The binder, a nanobody, covers a patch of helices and adjoining loops on a DUF1330 domain-containing protein from Alphaproteobacteria. The structures and binding outcomes described here all come from computation, and none has been measured. Residues are numbered sequentially along each chain, with no antibody numbering scheme.

Target sequence: MSKHRGHEHGLAILGEMLDFIFGISKLKELEVDMPAYLIADIEVTNPEGFKKYQEAVPATVEKHGGRYMVRGGDVEPMEGNWKPKRMVVLEFPNMTTLKKWYKSDDYQNIIADRTDNSIGNMVFVDGY

Starting design: EVQLVESGGGLVQAGGSLRLSCVASGITSGLNYMAWYRQPPGNERDWVATIRGDKLYYADSVKGRFTVSRDNAKNTLYLQMNSLEPEDTATYYCWDMKNQIWGQGTLVTVSS

At the start, the binder's CDR2 and framework residue W47 meet the target from E62 to R67. Y33 in CDR1 rests on target P93, and CDR3 reaches target D33, H64, G65, N94, T96 and T97.

Carrying Y57→N, the complex is predicted to be far less stable than with the starting design. The CDR2 tyrosine packs against target E62, whereas the asparagine variant has no reliable pose. A short, polar side chain probably cannot replace that packing surface.

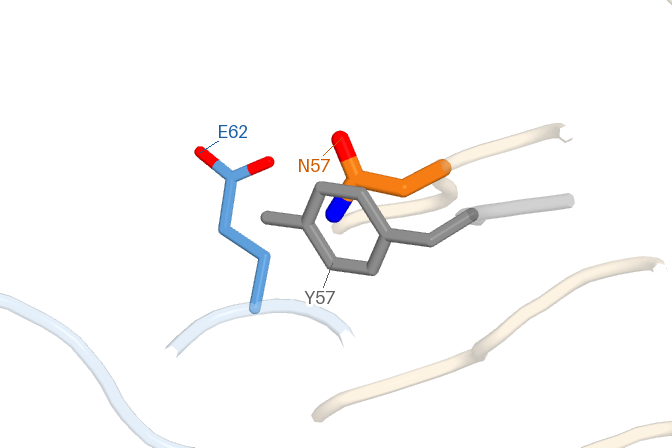
Y57→N beside target E62, with the old side chain gray, the new one orange and target residues blue. Dashes in these pictures mark polar contacts in a single prediction; the text counts only contacts that most of the models share.

The R52→D variant is a far weaker predicted binder than the starting design. In CDR2, R52 hydrogen-bonds to the backbone of target G65, packs along G65 to R67 and forms a salt bridge with E91, although it lies near the like-charged R67. The variant cannot be placed with confidence. Aspartate has no side-chain donor for a backbone carbonyl and may be repelled by E91.

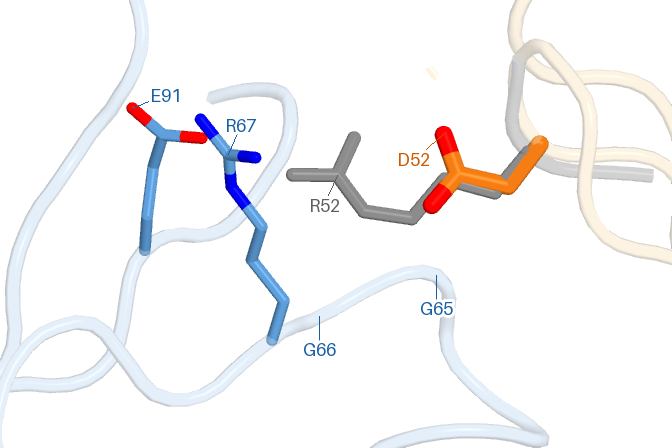
R52→D laid onto the earlier pose, with target G65, G66, R67 and E91.

With Y33→F + T50→I, predicted engagement with the target falls sharply, and no dependable pose emerges. Both substitutions remove a hydroxyl: Y33 packs on target P93, and T50 in CDR2 hydrogen-bonds to the backbone of target K63. Losing that bond is a plausible cause, but the two effects cannot be separated.

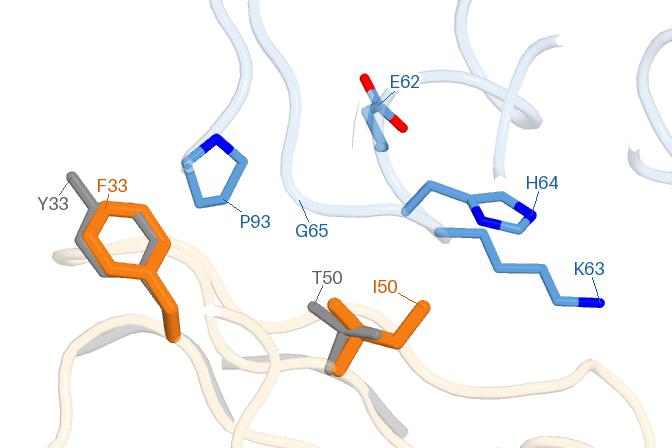
Y33→F + T50→I laid onto the earlier pose, with target E62 to G65 and P93.

As a variant of the starting design, N99→M is expected to bind more strongly, and it is carried forward. This CDR3 position only grazes target V32, before and after. Methionine may suit a valine neighbor better than a polar amide does, but the contacts do not explain the gain.

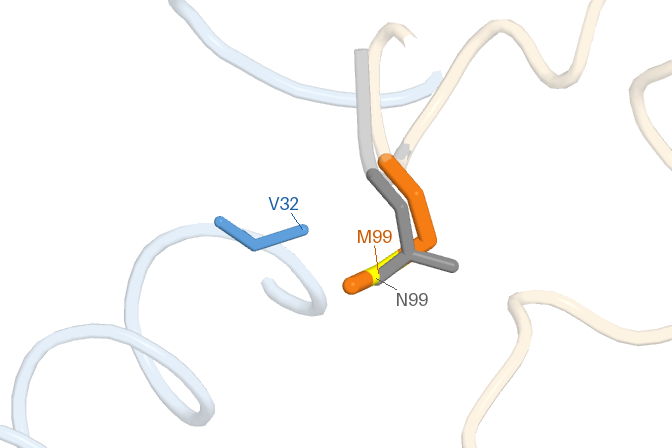
N99→M beside target V32.

On the computed evidence, T50→D + Y57→F is a loss for binding relative to the best design so far. The pose shifts: D50 gives up the bond to target K63 and only brushes R67, while F57 packs on R67 instead of E62. Binder R52, W95 and M97 gain contacts with target G66, G65 and P93, respectively, but W47 leaves K63, R52 stops packing on G65 and M97 leaves H64. The new contacts apparently do not compensate for the weakened hold on this stretch.

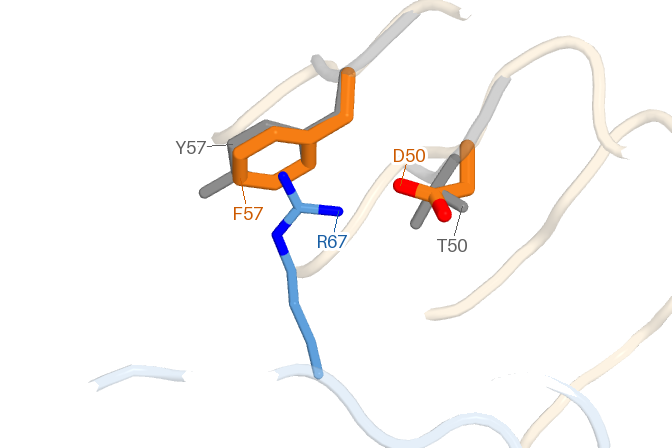
T50→D + Y57→F near target R67, with the old binder laid onto the new pose.

With R52→N, the modelled complex appears far more stable, and this becomes the best design so far. Asparagine gives up the salt bridge with target E91 but hydrogen-bonds to the backbone of both E62 and G66 while still packing on G65. Binder T50 gains packing on K63, and binder K98 loses its bond to the D33 backbone. A compact, neutral amide that can donate and accept hydrogen bonds seems well matched to this exposed backbone, and it also removes the like charge beside R67.

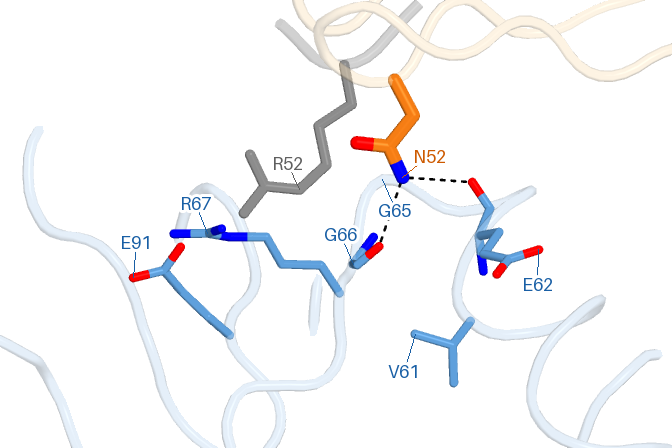
R52→N with target E62, G65, G66, R67 and E91.

The K98→Y variant is predicted to bind more weakly than the best design so far. In CDR3, K98 packs on target V32, D33 and P93, and its backbone bonds to N94. Tyrosine keeps all of this, adding packing on N94 and a bond to the D33 backbone, so the contacts do not account for the decline.

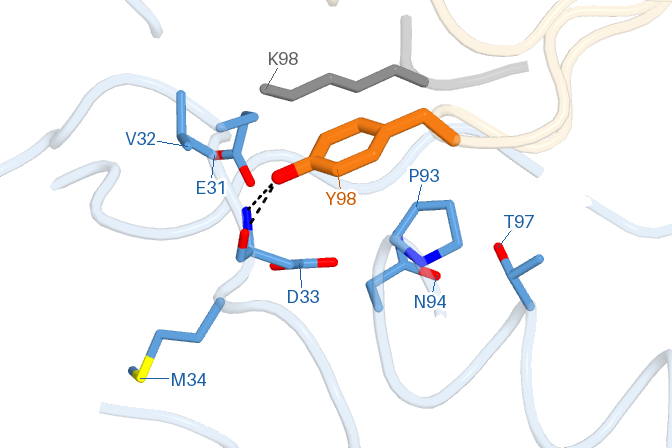
K98→Y with target V32, D33, P93 and N94.

The N52→G variant's engagement with the target likely fades sharply in the model, which finds no trustworthy pose. Glycine removes the amide that bonds to the backbone of target E62 and G66, and it may also loosen CDR2.

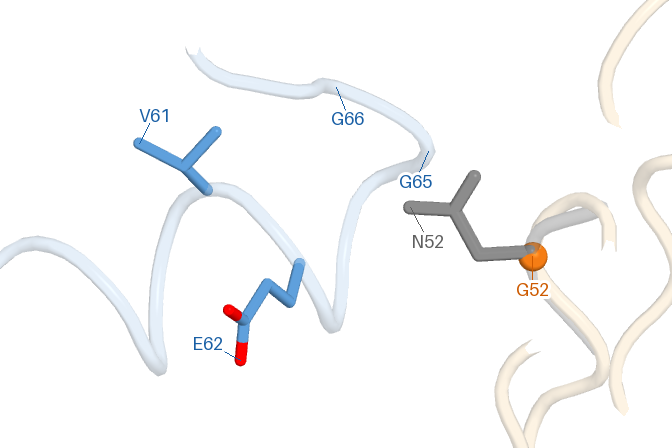
N52→G laid onto the earlier pose, with target V61, E62, G65 and G66.

Compared with the best design so far, N52→L is a much weaker predicted binder, again without a reliable pose. Leucine is close to asparagine in size but has no side-chain hydrogen bonds to offer target E62 and G66. Filling the space is apparently not enough.

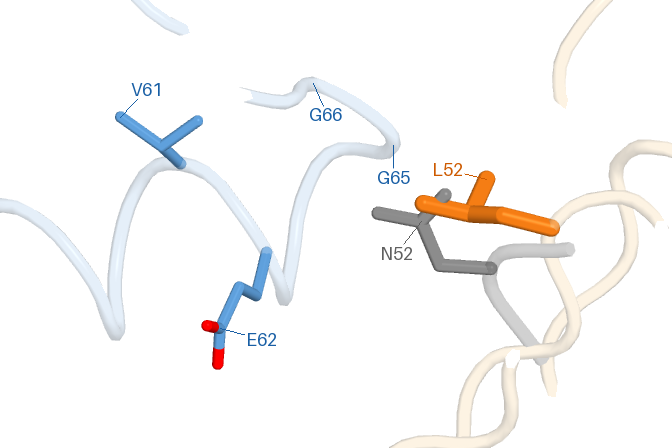
N52→L with target V61, E62, G65 and G66.

By prediction, Y33→L + Y57→F is a large loss for binding. The two tyrosines pack on target P93 and E62, and with both replaced the binder's placement is uncertain. Leucine may cover the proline less well than an aromatic ring, although either substitution could be responsible.

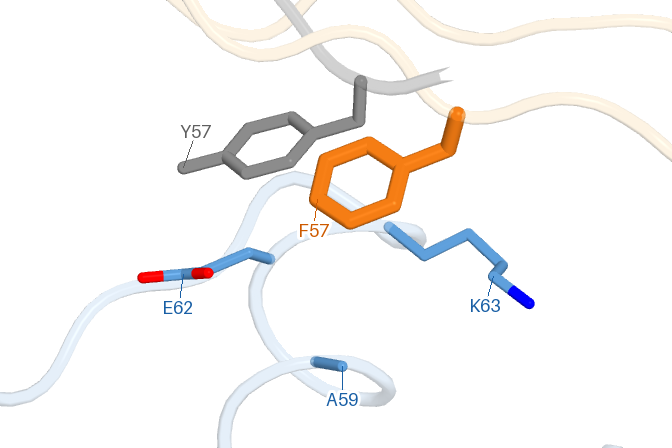
Y57→F with target A59, E62 and K63.

Carrying Y33→R, the complex is computed to be much less stable than with the best design so far. Arginine keeps the packing on target P93, packs on G65 and bonds to its backbone, and forms a salt bridge with E91. The pose shifts, bringing binder K55 into a salt bridge with E62 and binder Y57 onto A59. The shift and the new positive charge beside target R67 may outweigh these additions.

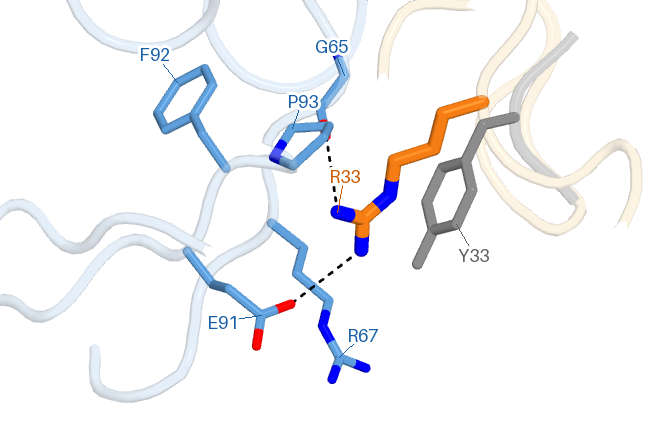
Y33→R with target G65, R67, E91, F92 and P93.

The N52→H + M99→I variant is predicted to be a far weaker binder. Histidine trades the bonds to target E62 and G66 for bonds to the G65 backbone and E91, and it packs on G65 to R67, E91 and F92. I99 makes no stable contact, whereas M99 by now packs on target V32. Binder T50 gains a bond to the E62 backbone, and binder D54 and K55 engage R67, but T50 stops packing on K63 and binder Q100 leaves T96. Either substitution may contribute, and the added contacts do not make up for them.

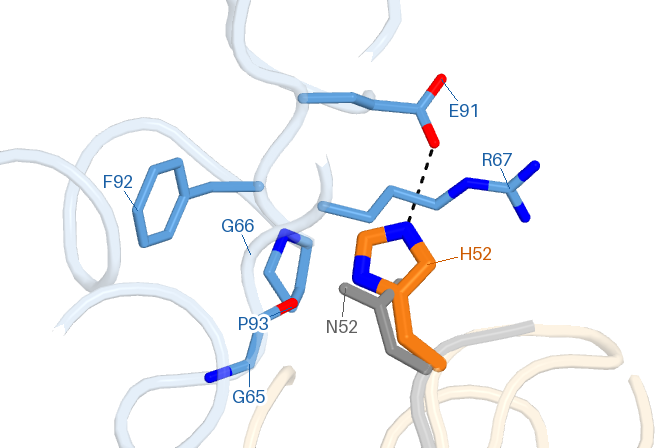
N52→H with target G65 to R67 and E91 to P93, the old binder laid onto the new pose.

With Y33→F + Y57→L, predicted engagement intensifies, and the pair joins M99 and N52 in the best design so far. F33 packs on target G65 as well as P93, and L57 keeps the packing on E62. Binder K55 gains a salt bridge with E62, while binder M97 loses its packing on G65. Nonpolar side chains plausibly suit the proline, the glycine and the aliphatic part of the glutamate, but neither substitution can take the credit alone. F33 is evidently tolerated here, which casts suspicion on I50 in the earlier pairing.

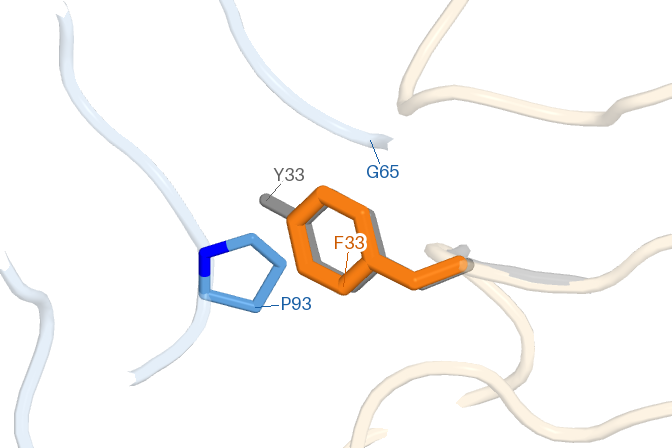
Y33→F with target G65 and P93.

As a variant of this design, L57→I is expected to bind about equally well, and leucine is retained. Both isomers pack on target E62, and binder K98 loses its packing on D33 at no evident cost. Position 57 appears to accept either branching pattern.

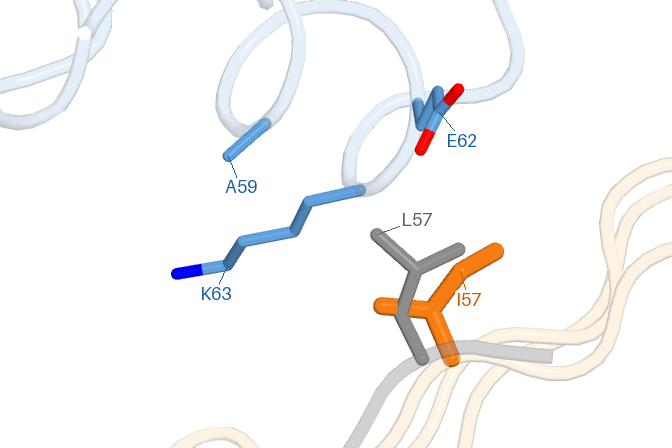
L57→I with target A59, E62 and K63.

The computation makes N52→H + K98→M a large loss for binding, with no credible pose. The pair removes the amide that bonds to target E62 and G66 and the lysine that lies across V32, D33 and P93. Histidine at 52 is common to two poor variants, although it is never tested alone.

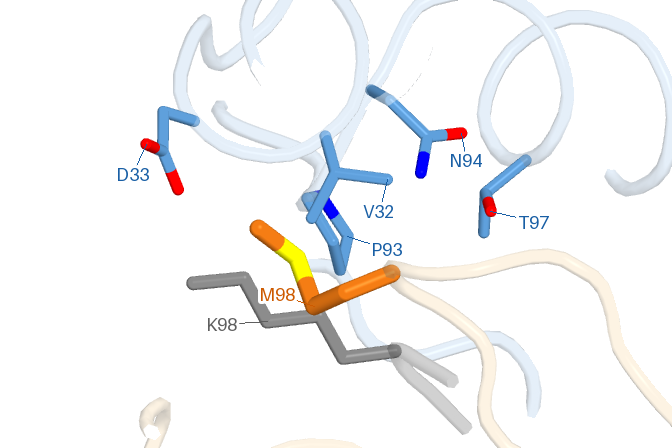
K98→M with target V32, D33, P93, N94 and T97.

With T50→H, the predicted complex is far less stable, and its pose cannot be assigned with confidence. Threonine both packs on target K63 and bonds to its backbone. An imidazole ring is probably too bulky to do the same at such close range.

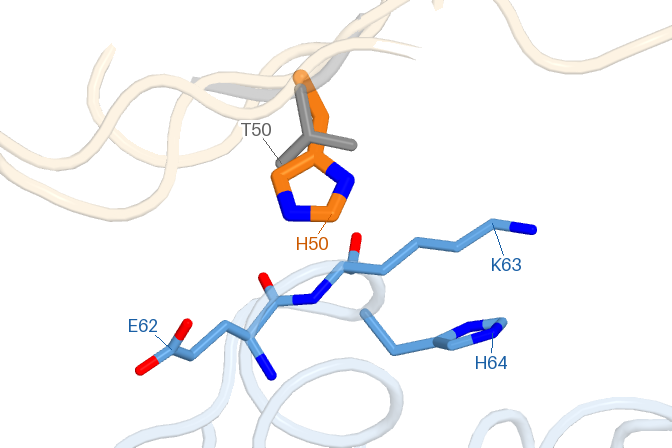
T50→H laid onto the earlier pose, with target E62, K63 and H64.

The T50→V + K98→R variant is a weaker predicted binder than the best design so far. Valine mimics threonine's shape and still packs on target K63, but the backbone hydrogen bond is gone. R98 keeps lysine's contacts and adds bonds to the backbone of target V32 and D33, plus a salt bridge with D33. The missing hydroxyl is a reasonable suspect, although arginine may also carry a cost.

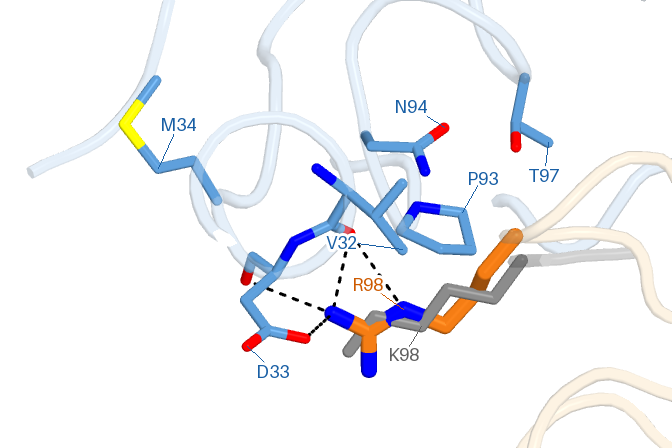
K98→R with target V32, D33, M34, P93, N94 and T97.

The best design overall carries Y33→F + R52→N + Y57→L + N99→M. It is predicted to bind far better than the starting design, and its interface is modelled with confidence.

Final design: EVQLVESGGGLVQAGGSLRLSCVASGITSGLNFMAWYRQPPGNERDWVATINGDKLLYADSVKGRFTVSRDNAKNTLYLQMNSLEPEDTATYYCWDMKMQIWGQGTLVTVSS

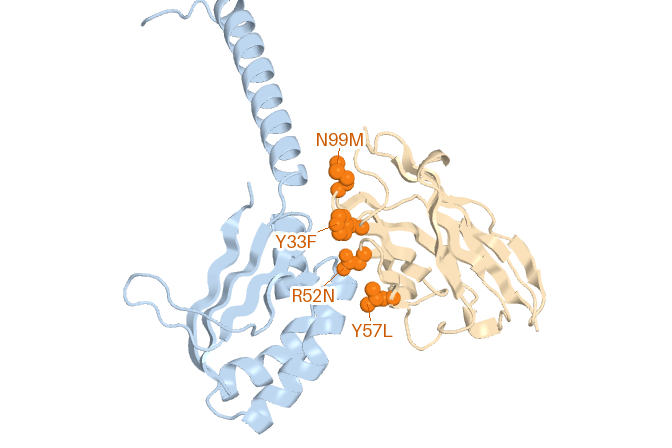
The whole final complex, with the target pale blue, the binder pale orange and side chains that differ from the start as orange spheres.

For this target, the predictions favor small polar side chains that hydrogen-bond to the backbone between E62 and G66. The clearest preference is binder N52, where arginine, glycine and leucine all do far worse, as does aspartate relative to arginine. Threonine is favored at binder position 50, since every variant that replaces it loses ground. Around this polar center, the predictions favor nonpolar packing: F33 on target G65 and P93, together with leucine or isoleucine at 57 on target E62, and M99 on target V32. Binder K98 lies across target V32, D33 and P93. The remaining contacts come from binder positions that were not varied: W47 on target K63, K55 with E62, W95 on K100, M97 with H64 and T97, and Q100 on T96.

The predictions argue against a bulky residue at binder position 50, asparagine at 57, tyrosine at 98, and arginine at 33 or 52, where it sits near target R67. Extra contacts are a poor guide on their own, because several variants add hydrogen bonds or salt bridges and are still predicted to bind more weakly.